Mutations in a nanobody designed against adenine phosphoribosyltransferase

Target, adenine phosphoribosyltransferase from Saccharomyceta: MSTSSHPPASKPDPTVNADASQRRLSSSDAAGSAELANLKVNLKSALRQFPDFPSKGILFEDILPIFADASLHQKLVRALELHVSKNYAQKPDVIVGLEARGFLFGPSLALALGAAFVPVRKQGKLPGPTETASYEKEYGQDFFQIQADAIKKGQRVIIVDDIIATGGSAGAAGDLVQRLGGELLGYLFILELDFLKGRDKLNAPVYTLLSGQESKME

Starting binder (numbered sequentially, not by an antibody scheme): EVQLVESGGGLVQAGGSLRLSCAASGFISGASFIYWYRQAPGKEREWVAAIFPGNKTLYADSVKGRFTISRDNSKNTVYLQMNSLKPEDTAVYYCNVLVFDSSYEPEHYWGQGTQVTVSS

The predicted pose of the binder on its target:
């Protein structure tokens, strides 16, 4: 530690975090970080892009080829597993997936992490007592629901969906988790529409696996 | 349901100006993508201008510098200011709003169109 002789006795040295540095330099952390980086390259190369779809100036990113290939699907789940293991001090107890495309990978991720899977669905789709949260859309509100007994107080939760856009649906799901007494650890997405600033609506950490997706607002 | 009504069309001499309006019966969110298209007799519908979330604007080459798209969210209205009009701008002009629903699928809403005729 080249800077260990700097700090005054009353303040930690802000240029050095020996515990974090040592953990990041472990051989298991370095191997996991390299594996994750390779997985992201493979997954990003599998995306299809459709310029001017659905309309002029929009680049549509198609993630469905990942799910249509068993090997790529396994790589997606592995990449998210590696991210969670590296960046969360405590493992989640529950993965909450949003209807419909969070269901494509949420259960597999839950199994890989030893966590339960709980769906959040549009209003009217779940039996039994539910909690309901709203979010705004073009004309009025949409409503998401979770079964009232699906999450127990104190359980650690990660919310997943395929793409974050405006953040409304994800925010409603976070509200539901917190109403049931869950501890919201964060949100995981595959893609993000950065120009919509949806992550700014969310009050927990947000991770997008294939970051650097370009907006086609030209 | 969303209903879009264009207005402001009419007959104008070359070099003149018109301002088209597209009034929505419901809320046009800042997350909406808004387009103007036009269709001249015997031709395919063509894109003219767009305004995206964050008020980023795009224009077809044929109208750059002459047309300006804008929106007033407080009035649920989008405008197309058309200056230096040419006879080749004669067309029916359509407003189109694109939104993504909660399942991130595109939904398009179209107006009925307003006629613009530019005489030489």
């Amino acid at each position: 530690m080249s800077t260990s002789s700097h700090p005054p006795a009353s303040k930690p040295d802000p240029t050095v975090n020996a515990d974090a540095s040592q953990r990041r330099l472990s051989s298991s952390d370095a191997a996991g970080s390299a594996e994750l980086a390779n997985l992201k390259v493979n997954l990003k190369s599998a995306l299809r892009q459709f310029p001017d779809f659905p309309s002029k100036g929009i680049l549509f990113e198609d993630i469905l080829p990942i799910f249509a290939d068993a090997s790529l699907h396994q790589k997606l789940v592995r990449a998210l597993e590696l991210h969670v293991s590296k960046n969360y001090a405590q493992k989640p107890d529950v993965i909450v997936g949003l209807e419909a495309r969070g269901f494509l990978f949420g259960p597999s991720l839950a199994l890989a992490l030893g966590a339960a899977f709980v769906p959040v669905r549009k209003q009217g789709k779940l039996p039994g007592p539910t909690e309901t949260a709203s979010y705004e859309k073009e004309y009025g509100q949409d409503f998401f629901q979770i079964q009232a007994d699906a999450i127990k107080k104190g359980q650690r939760v990660i919310i997943v969906d395929d793409i974050i856009a405006t953040g409304g649906s994800a925010g409603a799901a976070g509200d539901l988790v917190q109403r049931l007494g869950g501890e919201l650890l964060g949100y995981l997405f595959i893609l993000e529409l950065d120009f919509l600033k949806g992550r700014d609506k969310l009050n927990a950490p947000v991770y997008t696996l294939l970051s650097g997706q370009e907006s086609k607002m030209e | 349901e969303v209903q879009l009504v264009e207005s402001g069309g009419g007959l104008v001499q070359a070099g003149g100006s018109l301002r088209l309006s597209c009034a929505a019966s419901g809320f046009i969110s800042g997350a909406s993508f808004i387009y103007w298209y036009r269709q001249a007799p015997g031709k395919e519908r063509e894109w003219v201008a767009a305004i995206f979330p964050g008020n980023k604007t795009l224009y077809a080459d044929s109208v750059k510098g002459r047309f300006t798209i804008s929106r007033d969210n407080s009035k649920n209205t989008v405008y197309l200011q058309m200056n230096s009009l040419k006879p080749e701008d004669t067309a029916v002009y359509y407003c189109n709003v694109l939104v993504f629903d909660s399942s991130y699928e595109p939904e398009h809403y179209w107006g009925q169109g307003t006629q613009v005729t530019v005489s030489s």

All structures and binding outcomes here are computed predictions, unsupported by any affinity measurement.

Round 1. The binder received Gly26→Trp in CDR1 and Asp101→Glu in CDR3, where neither original residue had a stable contact with the target. The pair was predicted to improve binding and became the parent, the best design so far. Trp26 lay against target Glu138 and Tyr139 and hydrogen-bonded to Glu138, while Glu101 reached target Lys137 and the Glu138 backbone. The longer side chains probably brought this loop within reach, although their contributions could not be separated.

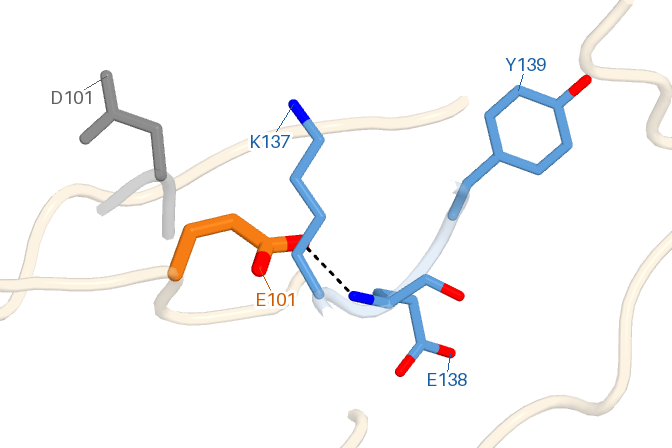
Asp101→Glu beside target Lys137, Glu138 and Tyr139, with the old side chain gray, the new one orange and target residues blue. In every panel, a dashed line is a polar contact in that particular model; only those that persist from model to model count as bonds in the text.

Round 2. Val99→Thr and Ser103→Ala altered CDR3, where the valine rested against target Glu138 and the serine only grazed target Arg101, Asp162 and Ile163. The modelled interaction got stronger, and both mutations were carried forward. Thr99 kept the Glu138 contact, and Ala103 settled against Ile163. A methyl group plausibly suited that hydrophobic neighbor better than a hydroxyl did.

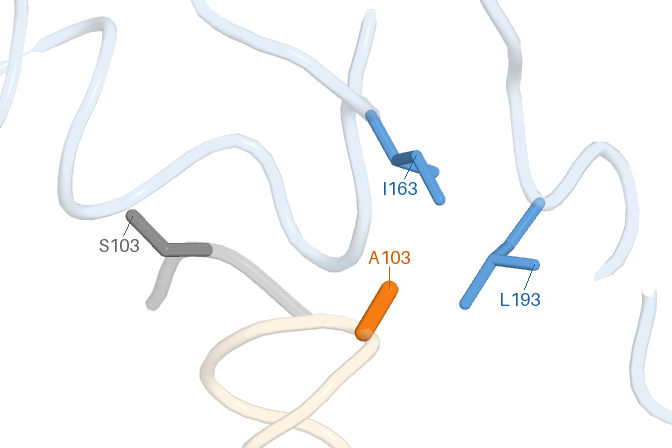
Ser103→Ala near target Ile163 and Leu193, with the old binder superposed on the new pose.

Round 3. Val97→Leu was combined with Tyr104→Phe in CDR3. Val97 had scarcely met target Glu138, whereas Tyr104 sat among target Phe60, Asp62, Ile63, Leu64, Arg101 and Ile163, hydrogen-bonding to Asp62 and the Ile63 backbone. The pair was predicted to impair binding severely, and the parent was kept. Phe104 stayed in the pocket but, lacking a hydroxyl, formed neither bond. Leu97 reached target Tyr139, while binder Trp26 and the Ser29 backbone lost their hold on Glu138. Both sets of losses probably mattered.

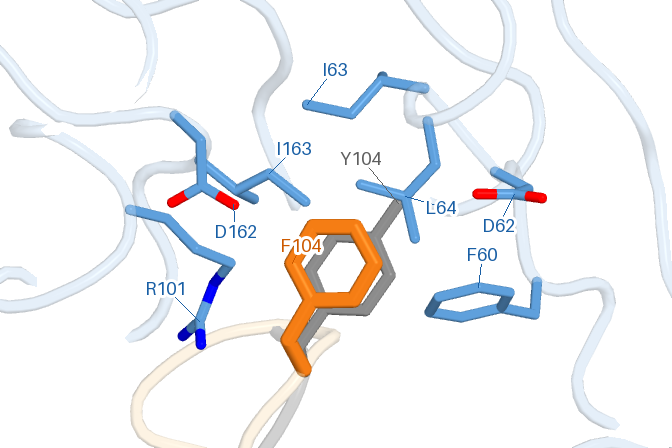
Tyr104→Phe among target Phe60, Asp62, Ile63, Leu64, Arg101, Asp162 and Ile163.

Round 4. Ile28→Asn in CDR1 and Leu58→Glu in CDR2 replaced residues that only brushed target Glu138 and Gly57, respectively. Predicted binding became much weaker, and the pair was discarded. The new residues were just as peripheral, but binder Trp26 and Ser29 lost their hydrogen bonds to Glu138. The effect was perhaps indirect, with Ile28 having helped to shape CDR1.

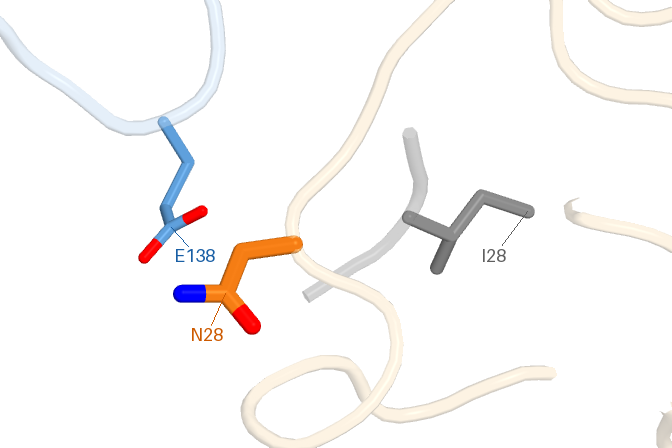
Ile28→Asn near target Glu138, with the old binder superposed on the new pose.

Round 5. Ile28→Leu, at the margin of target Glu138, accompanied Tyr104→Phe, which again removed the hydroxyl bonded to target Asp62 and Ile63. This combination was predicted to be deleterious and was not retained. Leu28 remained marginal, Phe104 touched only target Phe60 and Arg101, and binder Glu101 left target Lys137. The CDR1 hydrogen bonds survived, which may explain why the penalty was smaller than in round 3.

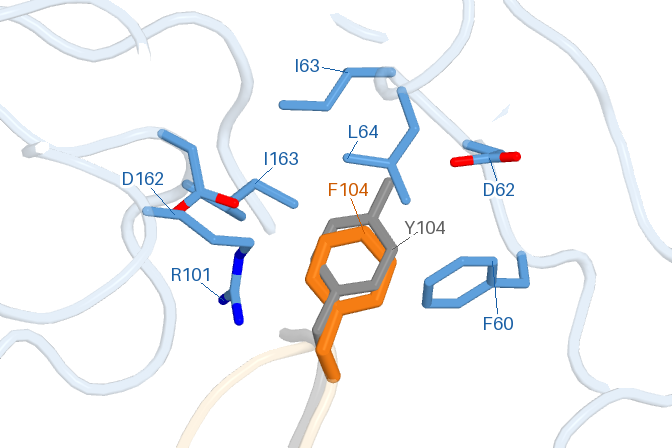
Tyr104→Phe with target Phe60, Asp62, Ile63, Leu64, Arg101, Asp162 and Ile163.

Round 6. Tyr35→Phe in CDR1 was paired with the reversion Thr99→Val. Tyr35 had lain along target Ser55 and Lys56, hydrogen-bonding to the Lys56 backbone, and Thr99 had touched target Glu138. The result was predicted to be neutral, so the parent stood. Phe35 retained only Ser55, and Val99 still met Glu138. Unless the two effects cancelled, neither hydroxyl contributed much, hinting that Ala103 was the more useful mutation in round 2.

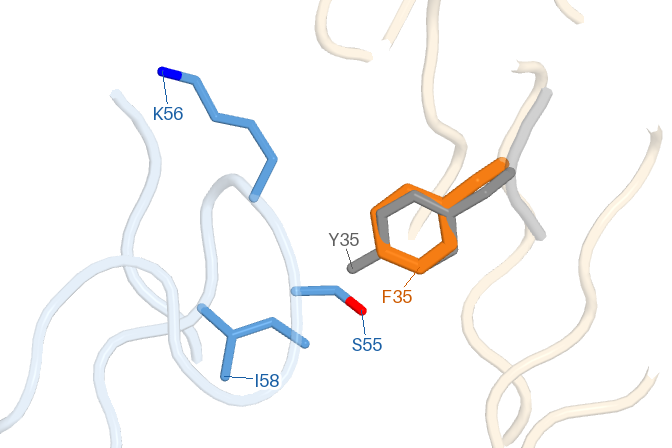
Tyr35→Phe beside target Ser55, Lys56 and Ile58.

Round 7. Ser29→Asn changed a CDR1 residue that hydrogen-bonded to target Glu138 through both backbone and side chain, and Tyr104→Glu replaced the ring in the pocket around target Asp62. The modelled interaction got far weaker, and neither mutation was kept. Asn29 made only glancing contact with Glu138. Glu104 bonded to the backbone of target Ala100 and Arg101 in place of the tyrosine's partners, and binder Ser102 lost its bond to Arg101. A carboxylate probably fitted poorly in a pocket both hydrophobic and acidic.

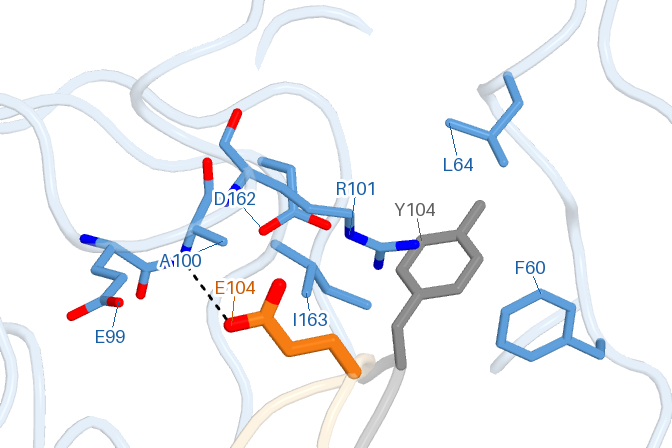
Tyr104→Glu with target Phe60, Leu64, Glu99, Ala100, Arg101, Asp162 and Ile163.

Round 8. Leu98→Gly removed a CDR3 side chain resting on target Pro54, while Tyr104→Lys put a flexible cation in place of the ring bonded to target Asp62 and Ile63. The pair was predicted to be strongly deleterious and was dropped. Lys104 formed a salt bridge with target Asp161 and hydrogen bonds to target Arg101, Ile163 and Ser169. However, Gly98 made no lasting contact, and CDR1 lost much of its grip on target Glu138. The new polar contacts apparently could not replace the lost packing.

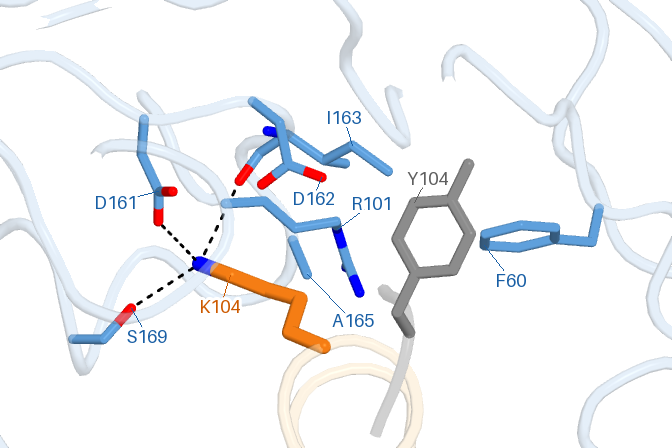
Tyr104→Lys with target Phe60, Arg101, Asp161, Asp162, Ile163, Ala165 and Ser169.

Round 9. Ser32→Asp in CDR1 replaced a hydrogen-bond partner of target Glu138, and Tyr104→Gln removed the ring lying against target Phe60 and Leu64. A large loss of binding was predicted, leaving the parent unchanged. Asp32 brought a negative charge close to Glu138, and binder Ser29 lost both bonds to that residue. Gln104 bonded to target Arg101 and Asp161 but gave up the hydrophobic contacts. Charge repulsion and a poorly filled pocket were both likely causes.

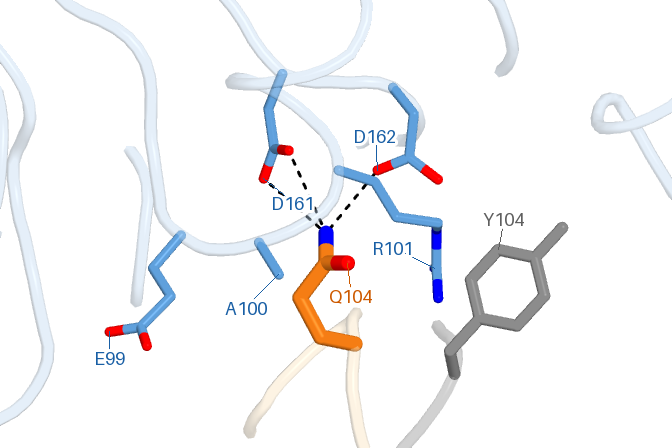
Tyr104→Gln near target Glu99, Ala100, Arg101, Asp161 and Asp162, with the old binder superposed on the new pose.

Round 10. Ala103→Asp and Tyr109→Gly altered CDR3 residues that had rested against target Ile163 and against target Glu138 and Tyr139, respectively. Together they were predicted to impair binding greatly and were rejected. The pose shifted, leaving Asp103 loosely near target Glu99, Ala100, Arg101 and Lys122, and Gly109 without a lasting contact. CDR1 also lost hydrogen bonds to Glu138. Either a charge beside Ile163 or removal of the supporting ring could have displaced the binder.

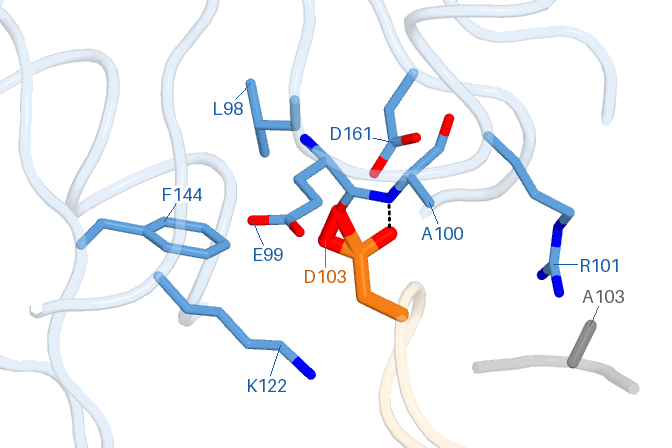
Ala103→Asp near target Leu98, Glu99, Ala100, Arg101, Lys122, Phe144 and Asp161, with the old binder superposed on the new pose.

Round 11. Trp26→Met replaced the indole against target Glu138 and Tyr139, and Tyr104→Trp enlarged the ring bonded to target Asp62 and Ile63. The modelled interaction got weaker, and the parent was retained. Met26 did not engage the target steadily. Trp104 preserved most of the pocket packing but hydrogen-bonded to target Asp162 instead, suggesting that aromatic bulk only partly substituted for tyrosine.

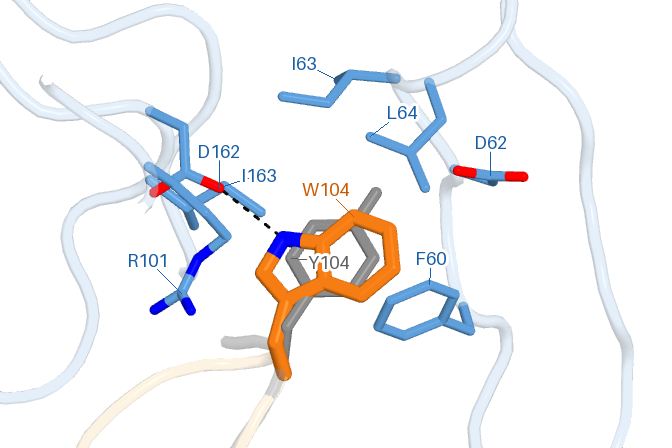
Tyr104→Trp among target Phe60, Asp62, Ile63, Leu64, Arg101, Asp162 and Ile163.

Round 12. Tyr35→Asn and Leu98→Tyr changed the binder residues contacting target Ser55 and Lys56 and target Pro54, respectively. The prediction was strongly deleterious, and both were set aside. Asn35 hardly reached Ser55, whereas Tyr98 touched Pro54 and bonded to Ser55. Despite new CDR3 bonds to target Tyr139, binder Phe100 left target Ile58, Tyr104 left target Ile163, and the Ser29 backbone released target Glu138. Moving bulk from position 35 to 98 may have unsettled both loops.

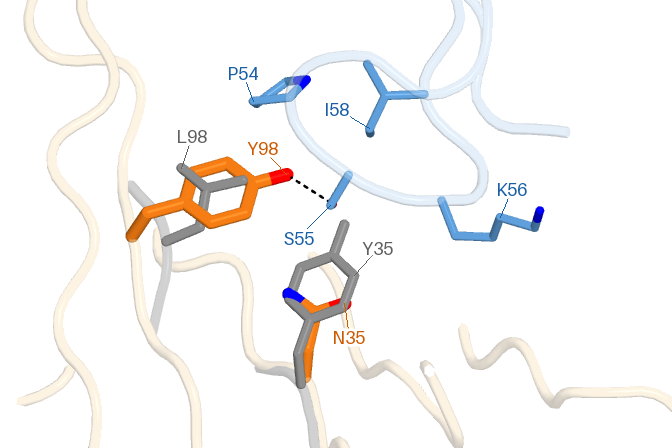
Leu98→Tyr and Tyr35→Asn beside target Pro54, Ser55, Lys56 and Ile58.

Round 13. Phe100→Glu removed a CDR3 ring lying against target Pro54 and Ile58, and Tyr104→Trp again replaced the partner of target Asp62 and Ile63. Modelled binding got much weaker, so the parent stayed. Trp104 bonded to target Asp162, as in round 11, while Glu100 only skimmed target Ala165, Leu193 and Leu196. The larger penalty here suggested that a charge was ill suited to this nonpolar surface.

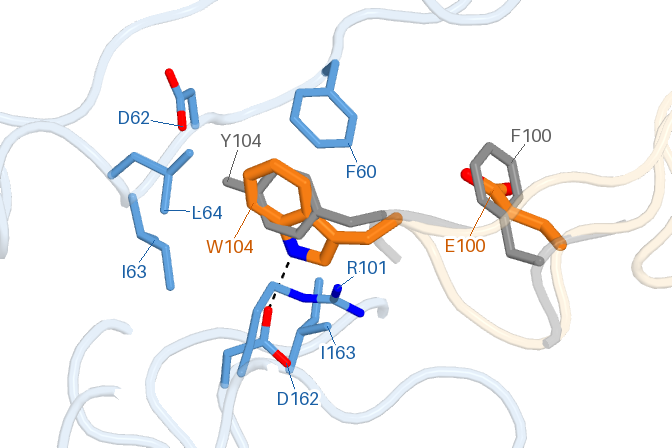
Tyr104→Trp and Phe100→Glu, shown with target Phe60, Asp62, Ile63, Leu64, Arg101, Asp162 and Ile163.

Round 14. Phe33→Leu in CDR1 was combined with Glu107→Arg in CDR3. Phe33 had contacted target Ile58 and Phe195, and Glu107 had lightly touched target Lys137. The pair was predicted to be beneficial and became the new parent. Leu33 kept both contacts, whereas Arg107 had no persistent partner. Binder Phe100 gained target Phe195 and Leu196, and Ala103 gained target Leu193, although Glu101 lost Lys137. The smaller leucine may have let CDR3 settle onto this hydrophobic patch, but an effect of Arg107 could not be excluded.

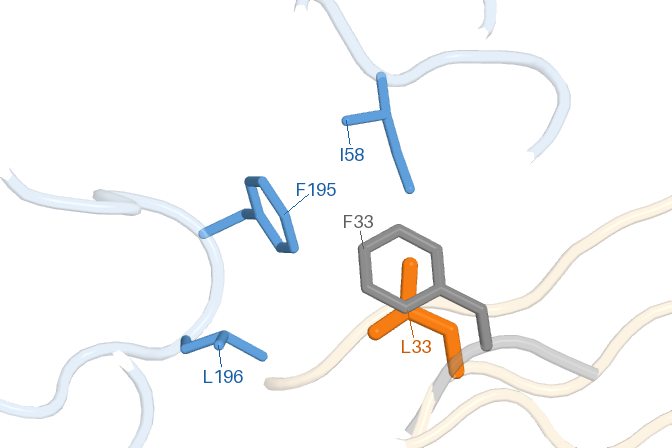
Phe33→Leu beside target Ile58, Phe195 and Leu196.

Round 15. Tyr35→Arg and Tyr104→His replaced the tyrosines bonded to the target's Lys56 backbone and to its Asp62 and Ile63, respectively. They were predicted to impair binding sharply and were not carried forward. Arg35 bonded to target Ser55 but lost Lys56. His104 engaged target Arg101, Asp162 and Ile163, and was probably too short to reach the tyrosine's hydrogen-bond partners. Binder Ser102 and Ala103 also lost contacts with target Arg101 and Leu193, respectively.

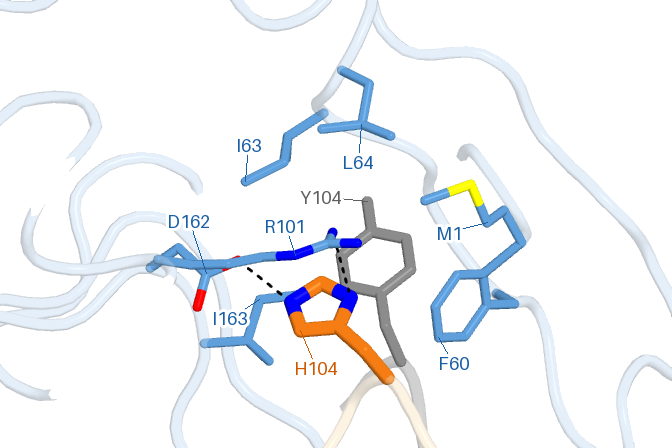
Tyr104→His with target Met1, Phe60, Ile63, Leu64, Arg101, Asp162 and Ile163.

Round 16. Ala31→Trp enlarged a CDR1 residue on the fringe of target Thr166 and Leu196, and Phe100→Tyr added a hydroxyl to the ring contacting target Pro54, Ile58, Leu193, Phe195 and Leu196. Predicted binding was essentially unchanged, and the parent was kept. Trp31 met Thr166, and Tyr100 retained all those contacts except Ile58. The patch appeared to accept either ring.

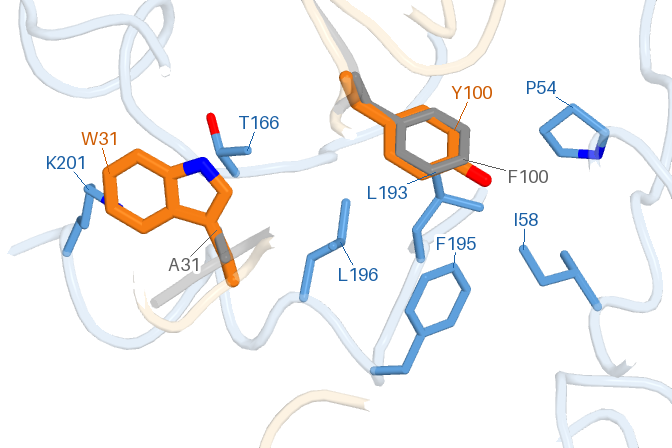
Phe100→Tyr and Ala31→Trp with target Pro54, Ile58, Thr166, Leu193, Phe195, Leu196 and Lys201.

The best design was that of round 14, carrying Gly26→Trp, Phe33→Leu, Val99→Thr, Asp101→Glu, Ser103→Ala and Glu107→Arg. It was predicted to bind far better than the starting binder, with a confidently modelled interface.

Final binder: EVQLVESGGGLVQAGGSLRLSCAASWFISGASLIYWYRQAPGKEREWVAAIFPGNKTLYADSVKGRFTISRDNSKNTVYLQMNSLKPEDTAVYYCNVLTFESAYEPRHYWGQGTQVTVSS

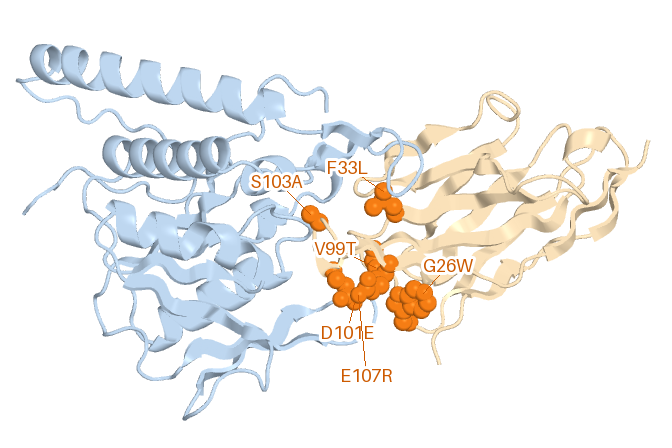
The final complex, with the target pale blue, the binder pale orange and side chains differing from the start as orange spheres.

The predictions most consistently favored tyrosine at binder position 104, with its ring among target Phe60, Leu64, Arg101 and Ile163 and its hydroxyl available to Asp62 and the Ile63 backbone. Every design replacing it fared worse, although each also carried a second mutation. Around target Glu138 and Tyr139, they favored binder Trp26 and the small hydrogen-bonding residues Ser29 and Ser32, with position 28 remaining hydrophobic and Tyr109 retained. Binder Glu101 was less clearly useful, as it ended near the like-charged target Asp142.

Against target Pro54, Ile58, Ile163, Leu193, Phe195 and Leu196, the predictions favored nonpolar packing from binder Leu33, Leu98, Ala103 and an aromatic ring at 100. Beside target Ser55 and Lys56, binder position 35 appeared to need its ring more than its hydroxyl. They disfavored acidic residues at binder positions 32, 100, 103 and 104, glycine in place of contacting side chains, and new polar bonds gained at the expense of established packing.